User: The target is a DUF1876 domain-containing protein from Micromonosporaceae: MTAMKRWNVEILIGEVDNRTYAEAQLYDEIRDDLVGTGQARLRPDEPDIPEIGDEIAVSRALSELGHRLLVAAAGDLEEATHHHVSLER

The starting binder is a nanobody: QVQLVESGGGSVQAGGSLRLSCAASGYTFSGGLVGWFRQAPGKEREGVAALFTRSGEAYYADSVKGRFTVSLDNAKNTVYLQMNSLKPEDTALYYCAAFPSLRSLRGGLSLGEYWGQGTQVTVSA

The predicted pose of the binder on its target:
């Protein structure tokens, strides 16, 4: 029997001063989320370019989330095999 | 149905401390974004601190960094703002606001934002 699965990624974005912060949450109906966070910082004297801060912060959050997912996979393999596993990039 | 109630405001001398509380009912802080905002008379409302409640990451305006700390007590469903080394320019009406995640909106909650009515902080010289 082949199963199909759905995962969700929700991205929350906040701004304090001229800095943008993002949190990417990966979840499905059963498991606890993995989260990745990222930020973008504009200098106080730089022009505010719309959406660039959002894009940078979100990109960084998704990259961190991707890394944490890879780390989780390595941990799951170690548990299943009782061996240390190192998964590259 | 969702209600945020701020408390802990008051009058204090410069250099003093206050701890603000934001208690939620009808909504659980487990996954969204919570912010503390303030508005002084004649000024626009400004963000003071933000907390991503899933990761626990907190962020602060430069004017309060190092003096203010936001935290969450999951058991009490309450967010705190610890304010130390208060200055007269911190005088304002302080609000908490919740920006729920989609997972938190079960039971007919909307994708909006929820605000408390505010608590006054007055810092005298």
């Amino acid at each position: 029997m082949t199963a199909m699965k759905r995962w969700n990624v929700e991205i929350l974005i906040g701004e304090v001063d001229n800095r943008t912060y993002a949190e990417a949450q990966l979840y499905d109906e059963i498991r606890d989320d993995l989260v990745g966070t990222g930020q973008a910082r504009l200098r106080p004297d730089e022009p505010d370019i719309p959406e660039i801060g959002d894009e940078i912060a979100v990109s960084r959050a998704l990259s961190e989330l991707g890394h944490r997912l890879l780390v989780a996979a390595a941990g799951d393999l170690e548990e299943a095999t009782h061996h240390h596993v190192s998964l590259e990039r | 149905q969702v209600q945020l109630v701020e408390s802990g405001g008051g009058s204090v001398q410069a250099g003093g401390s206050l701890r603000l509380s934001c208690a939620a009912s009808g909504y659980t802080f487990s996954g969204g974004l919570v912010g503390w905002f303030r508005q002084a008379p004649g000024k626009e409302r400004e963000g003071v601190a933000a907390l991503f409640t899933r990761s626990g990451e907190a962020y602060y305006a430069d004017s309060v960094k190092g003096r203010f700390t936001v935290s969450l007590d999951n058991a009490k469903n309450t967010v705190y703002l610890q304010m130390n080394s208060l200055k007269p320019e911190d005088t304002a009406l302080y609000y908490c606001a919740a920006f729920p995640s989609l997972r938190s909106l079960r039971g007919g909650l909307s994708l909006g934002e929820y605000w408390g009515q505010g608590t006054q902080v007055t810092v005298s010289a």

Where do they meet?

Reply: Mostly on the target's strands. All structures and binding outcomes here come from computation, not measurement. Numbering is sequential along each chain, with no antibody scheme.

In the binder's CDR2, F52 rests against target L12, Y21, A22 and E23, while binder R54, S55 and Y59 engage target D33, E23 and Y21, respectively. Binder G31 in CDR1 and L102 in CDR3 make backbone hydrogen bonds to target Q25 and E10. Salt bridges join binder R103 to target D33 and framework D62 to target R19.

User: What do S55P and L102I do to this binder?

Reply: They are predicted to weaken binding, so the starting design remains the running best. Proline lacks serine's hydroxyl and amide hydrogen, and position 55 loses its hydrogen bonding to target E23. I102 keeps leucine's contacts with target E10, and binder S101 gains a hydrogen bond there, making proline the likelier cause.

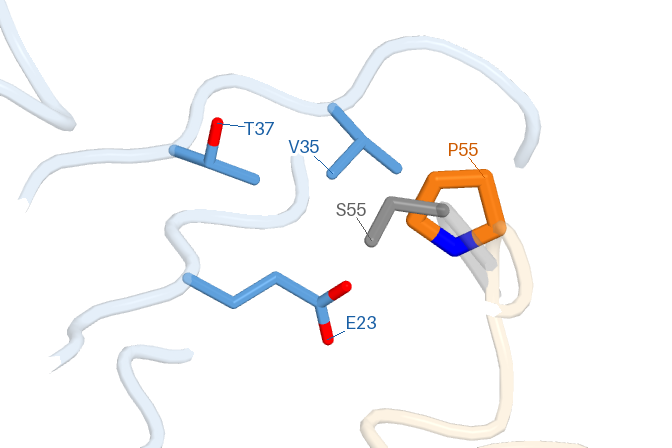
S55P beside target E23, V35 and T37, with the old side chain gray, the new one orange and target residues blue. Here and below, any dashes link polar atoms that lie close in one sampled model; the discussion ignores those that don't recur across predictions.

User: What about A50P with L102R?

Reply: The predicted effect is negative. In CDR2, A50 only grazes target V16, whereas proline packs against V16 and Y21. R102 keeps the backbone hydrogen bond to target E10 but loses the packing and forms no salt bridge. New contacts elsewhere are mixed: framework D62 pairs with target R41, while framework E46 nears the like-charged target D17.

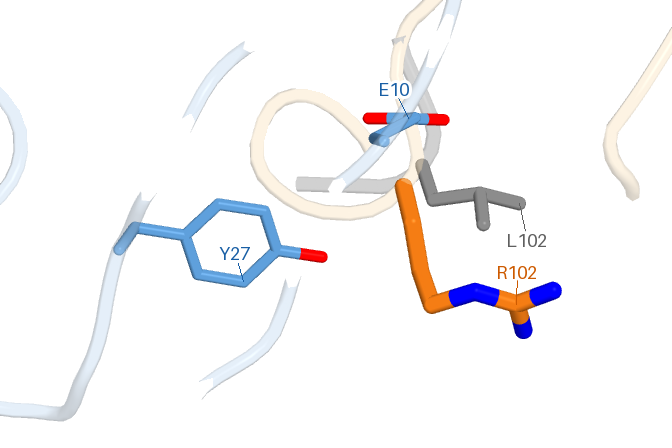
L102R with target E10 and Y27.

User: How does the L33M, F52W mutant fare?

Reply: Predicted affinity decreases sharply. Originally, L33 in CDR1 brushes target L12, I13 and G14, beside the patch under binder F52. The mutant cannot be placed reliably, so crowding by the larger tryptophan is only a guess.

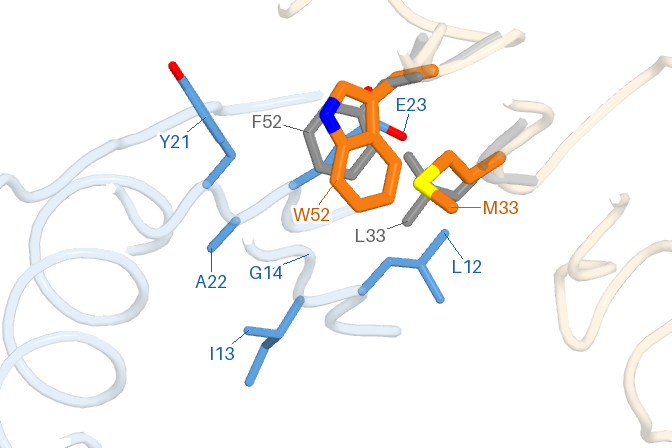
F52W and L33M near target L12, G14, Y21 and E23.

User: And F52D with F99V?

Reply: The pair is predicted to be strongly deleterious, leaving no dependable model of the complex. F99 in CDR3 has no consistent target contact to lose. F52D puts an acid where a ring lay against target L12 and E23, plausibly trading hydrophobic packing for repulsion.

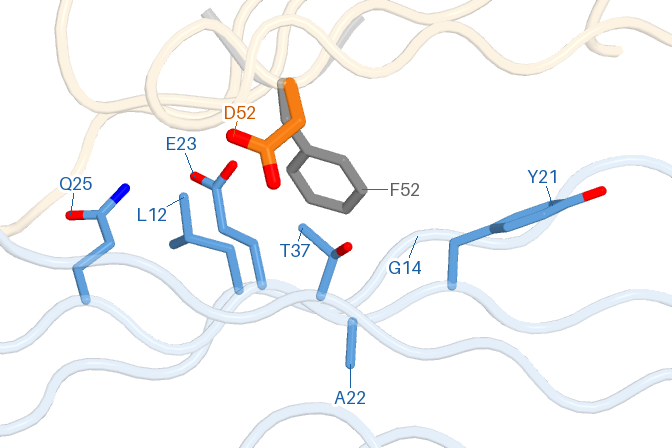
F52D overlaid on the earlier pose, with target L12, Y21, A22 and E23.

User: What happens with A50T and F52V?

Reply: Predicted binding is greatly reduced, and the binder's position becomes uncertain. Valine is hydrophobic but may be too short to span target L12 and Y21. The polar threonine near target V16 could also contribute.

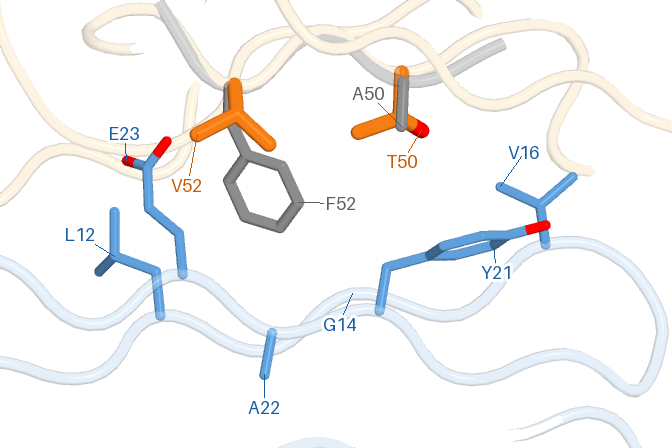
F52V and A50T overlaid on the earlier pose, with target L12, V16, Y21 and E23.

User: What about S101K and L102Y in CDR3?

Reply: They are predicted to weaken binding severely. In the running best, S101 lightly touches target E10, L12 and Q25, and binder L102 lies against E10. Larger side chains might disturb this stretch, but no trustworthy pose emerges to show how.

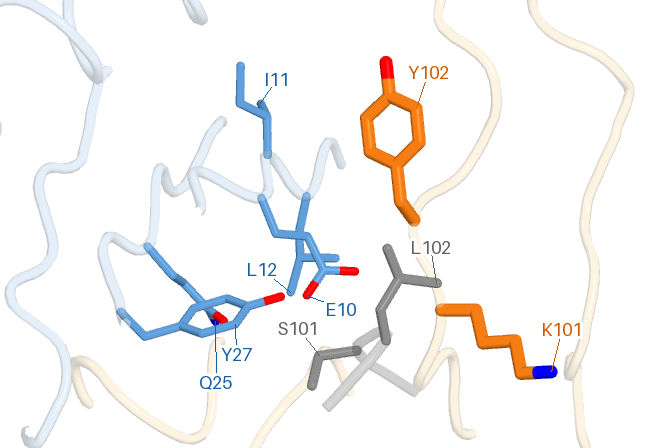
L102Y and S101K overlaid on the earlier pose, with target E10, L12, Q25 and Y27.

User: How do F52Y and L102P compare?

Reply: Their predicted effect is strongly negative, with no convincing docked arrangement. Tyrosine adds a hydroxyl to the ring that meets target L12 and Y21, and proline could disrupt the backbone hydrogen bond to target E10. Either might be responsible.

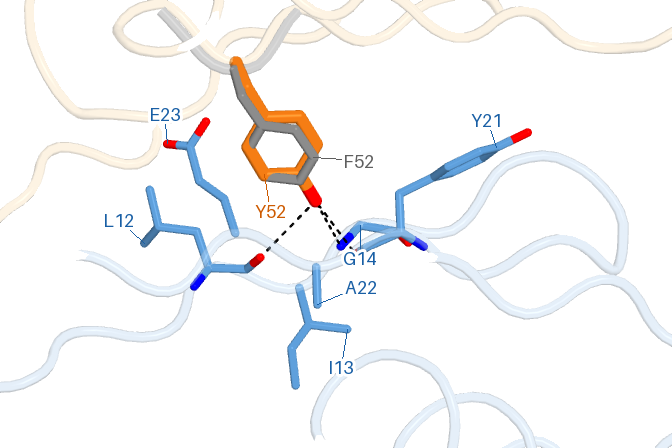
F52Y among target L12, G14, Y21, A22 and E23.

User: And F52Y with L33N?

Reply: Predicted affinity again decreases steeply, and the pose is unresolved. Both mutations add polarity near target L12, which may prefer hydrocarbon neighbors. Sharing F52Y with the previous mutant casts suspicion on tyrosine without isolating it.

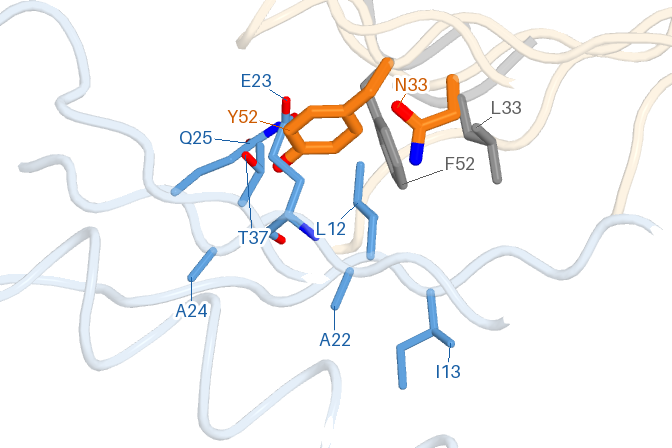
F52Y and L33N overlaid on the earlier pose, with target L12, I13, A22 and E23.

User: What do E57Q and S101P do?

Reply: Together they are predicted to be about neutral, and neither is kept. In CDR2, position 57 exchanges a glancing contact with target T37 for packing against Q39. Binder P101 still skims target E10 and Q25. Binder R54 and R103 lose their salt bridges to target D33, suggesting that these are dispensable or compensated here.

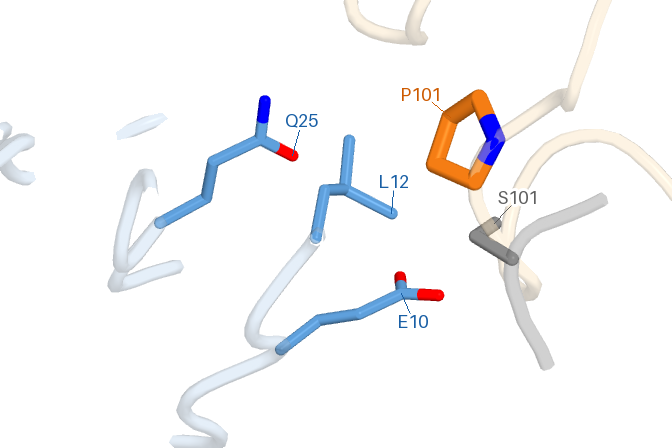
S101P with target E10, L12 and Q25.

User: What about F52A alone?

Reply: It is predicted to be highly deleterious, and no reliable complex remains. This mutation isolates position 52: a methyl group presumably cannot replace the ring's broad contact with target L12, Y21, A22 and E23.

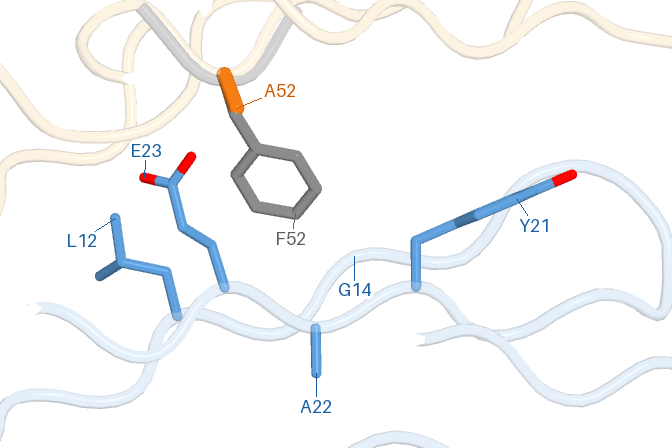
F52A overlaid on the earlier pose, with target L12, Y21, A22 and E23.

User: How about G31K with R54L?

Reply: Predicted binding is improved, and this mutant becomes the running best. L54 gives up arginine's salt bridge to target D33 but still packs against D33 and V35, and now Q25 too. Binder K31 retains the backbone hydrogen bond to Q25 and supplies its own bridge to D33, while binder R103 gains a hydrogen bond to Q25. The pair may divide the work, with leucine packing and lysine pairing charges, though neither can be credited alone.

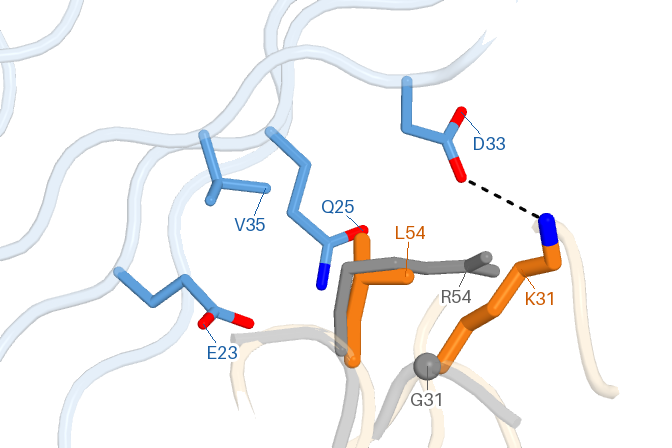
R54L and G31K with target E23, Q25, D33 and V35.

User: On that background, what do L102K and R103F do?

Reply: They are predicted to weaken binding greatly. K102 keeps only the backbone hydrogen bond to target E10. F103 merely grazes target I11, losing arginine's hydrogen bond to Q25, packing against Y27 and salt bridge to D33. Binder K31 and S55 also lose their backbone hydrogen bonds, so the disturbance appears to spread beyond CDR3.

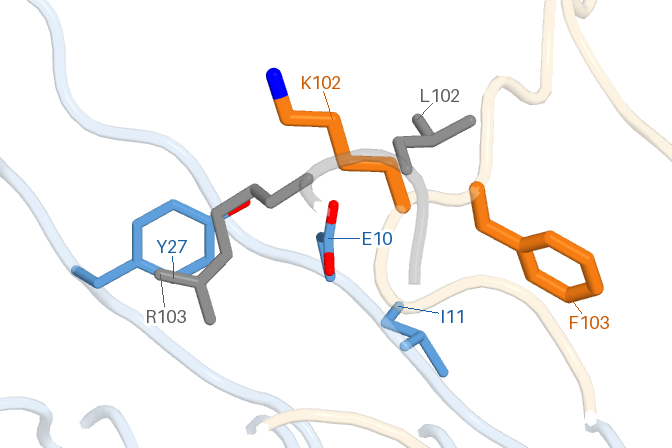
R103F and L102K with target E10, I11 and Y27, the old binder overlaid on the new pose.

User: And Y59F with S101E?

Reply: Predicted binding is essentially unchanged, so the running best stands. Without its hydroxyl, ring 59 packs against target G14 and V16 as well as Y21, and binder K31 and S55 gain packing too. However, E101 brings a negative charge near target E10, so gains and repulsion may cancel.

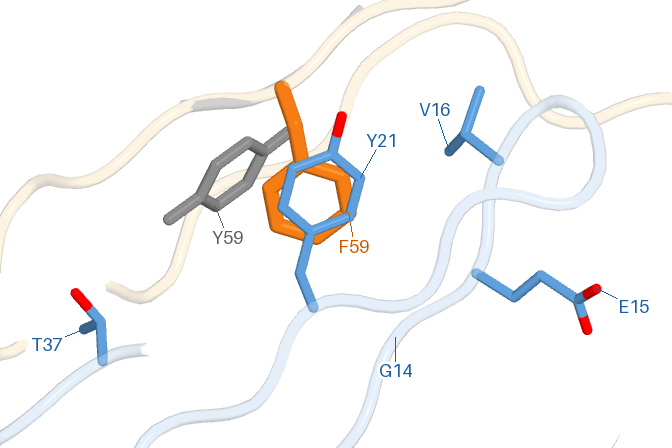
Y59F with target G14, E15, V16, Y21 and T37.

User: What does S101K do by itself?

Reply: Its predicted effect is strongly negative. Lysine packs against target E10 and forms a salt bridge where serine made only light contact. Yet binder L102 loses its backbone hydrogen bond to E10, and binder K31 and R103 lose their hydrogen bonds to target Q25. The new charge pair seems a poor exchange for that network.

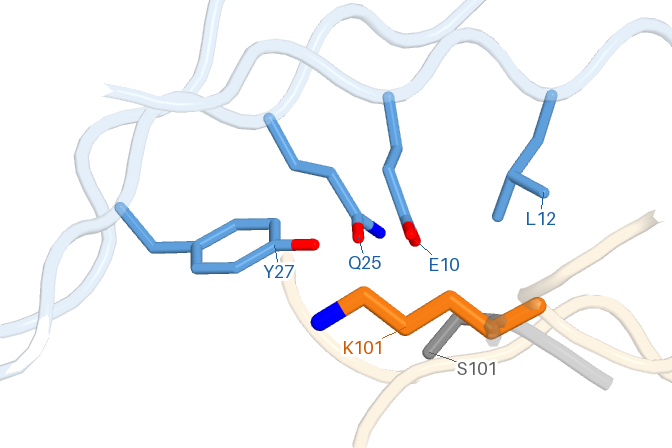
S101K with target E10, L12, Q25 and Y27.

User: What about A50L?

Reply: Predicted affinity increases, and A50L joins G31K and R54L in the running best. Where alanine scarcely reached target V16, leucine lies along G14, E15 and V16. Binder F99 also now packs against target L12. The longer hydrophobic side chain probably fills spare room over this strand.

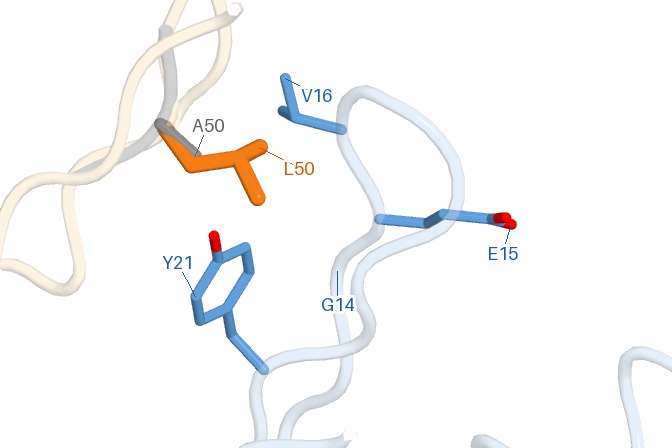
A50L with target G14, E15, V16 and Y21.

User: How does S101K fare with L50 in place?

Reply: Predicted binding is sharply reduced. S101 hydrogen-bonds to target E10 in this running best, whereas lysine finds no stable partner. The binder shifts, losing L102's backbone hydrogen bond to E10 and R103's contacts with target Q25 and Y27. Lysine appears to unsettle CDR3 in both backgrounds.

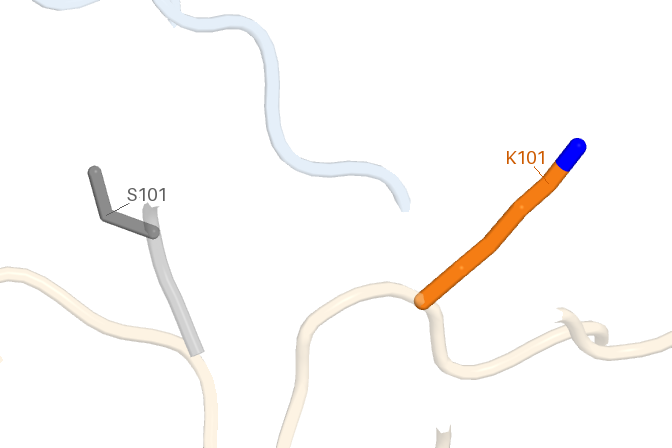
S101K, with the old binder overlaid on the new pose and no target residue near enough to draw.

User: And R103T?

Reply: It is predicted to be deleterious. Threonine still packs against target Y27, but the hydrogen bond to Q25 and the salt bridge to D33 disappear. Arginine's reach and charged tip probably let it serve these partners together.

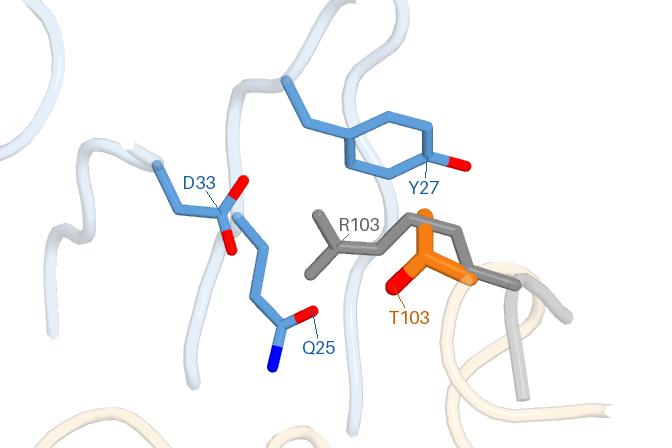
R103T with target Q25, Y27 and D33.

User: What happens with F52P?

Reply: Predicted affinity decreases greatly. Of the ring's target partners, proline keeps only Y21. Binder L50 and S55 also gain contacts with Y21, but L50 loses target E15 and V16, and binder F99 loses target L12. This suggests that phenylalanine supports the surrounding packing as well as its own.

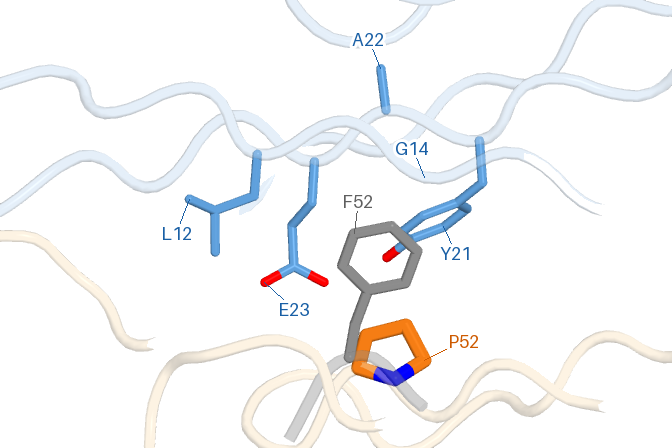
F52P with target L12, G14, Y21, A22 and E23.

User: Which design is best overall?

Reply: The one carrying G31K, A50L and R54L. Its predicted binding is much improved over the start, and its interface is modelled with confidence.

Its sequence is: QVQLVESGGGSVQAGGSLRLSCAASGYTFSKGLVGWFRQAPGKEREGVALLFTLSGEAYYADSVKGRFTVSLDNAKNTVYLQMNSLKPEDTALYYCAAFPSLRSLRGGLSLGEYWGQGTQVTVSA

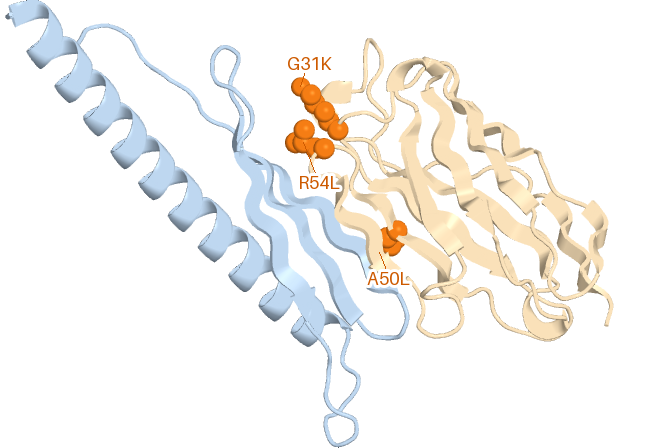
The whole final complex, with the target pale blue, the binder pale orange and the side chains changed by G31K, A50L and R54L as orange spheres.

User: What does this target want from a binder?

Reply: The predictions favor hydrophobic packing across the strands, bordered by hydrogen bonds and salt bridges. At the center they favor phenylalanine at binder position 52, over target L12, Y21, A22 and E23, with leucine at 50 reaching target G14 to V16. Leucine at 54 and lysine at 31 are favored as a pair around target Q25, D33 and V35, and arginine at 103 links target Q25, Y27 and D33.

They also support keeping binder S55 bonded to target E23, binder S101 and L102 against target E10, and an aromatic ring at 59 on target Y21, although 55, 59 and 102 change only alongside other positions.

The predictions argue against replacing binder F52, shortening R103 to threonine or placing lysine at 101. More broadly, they favor added packing that preserves the existing hydrogen-bond network over a new salt bridge that disrupts it.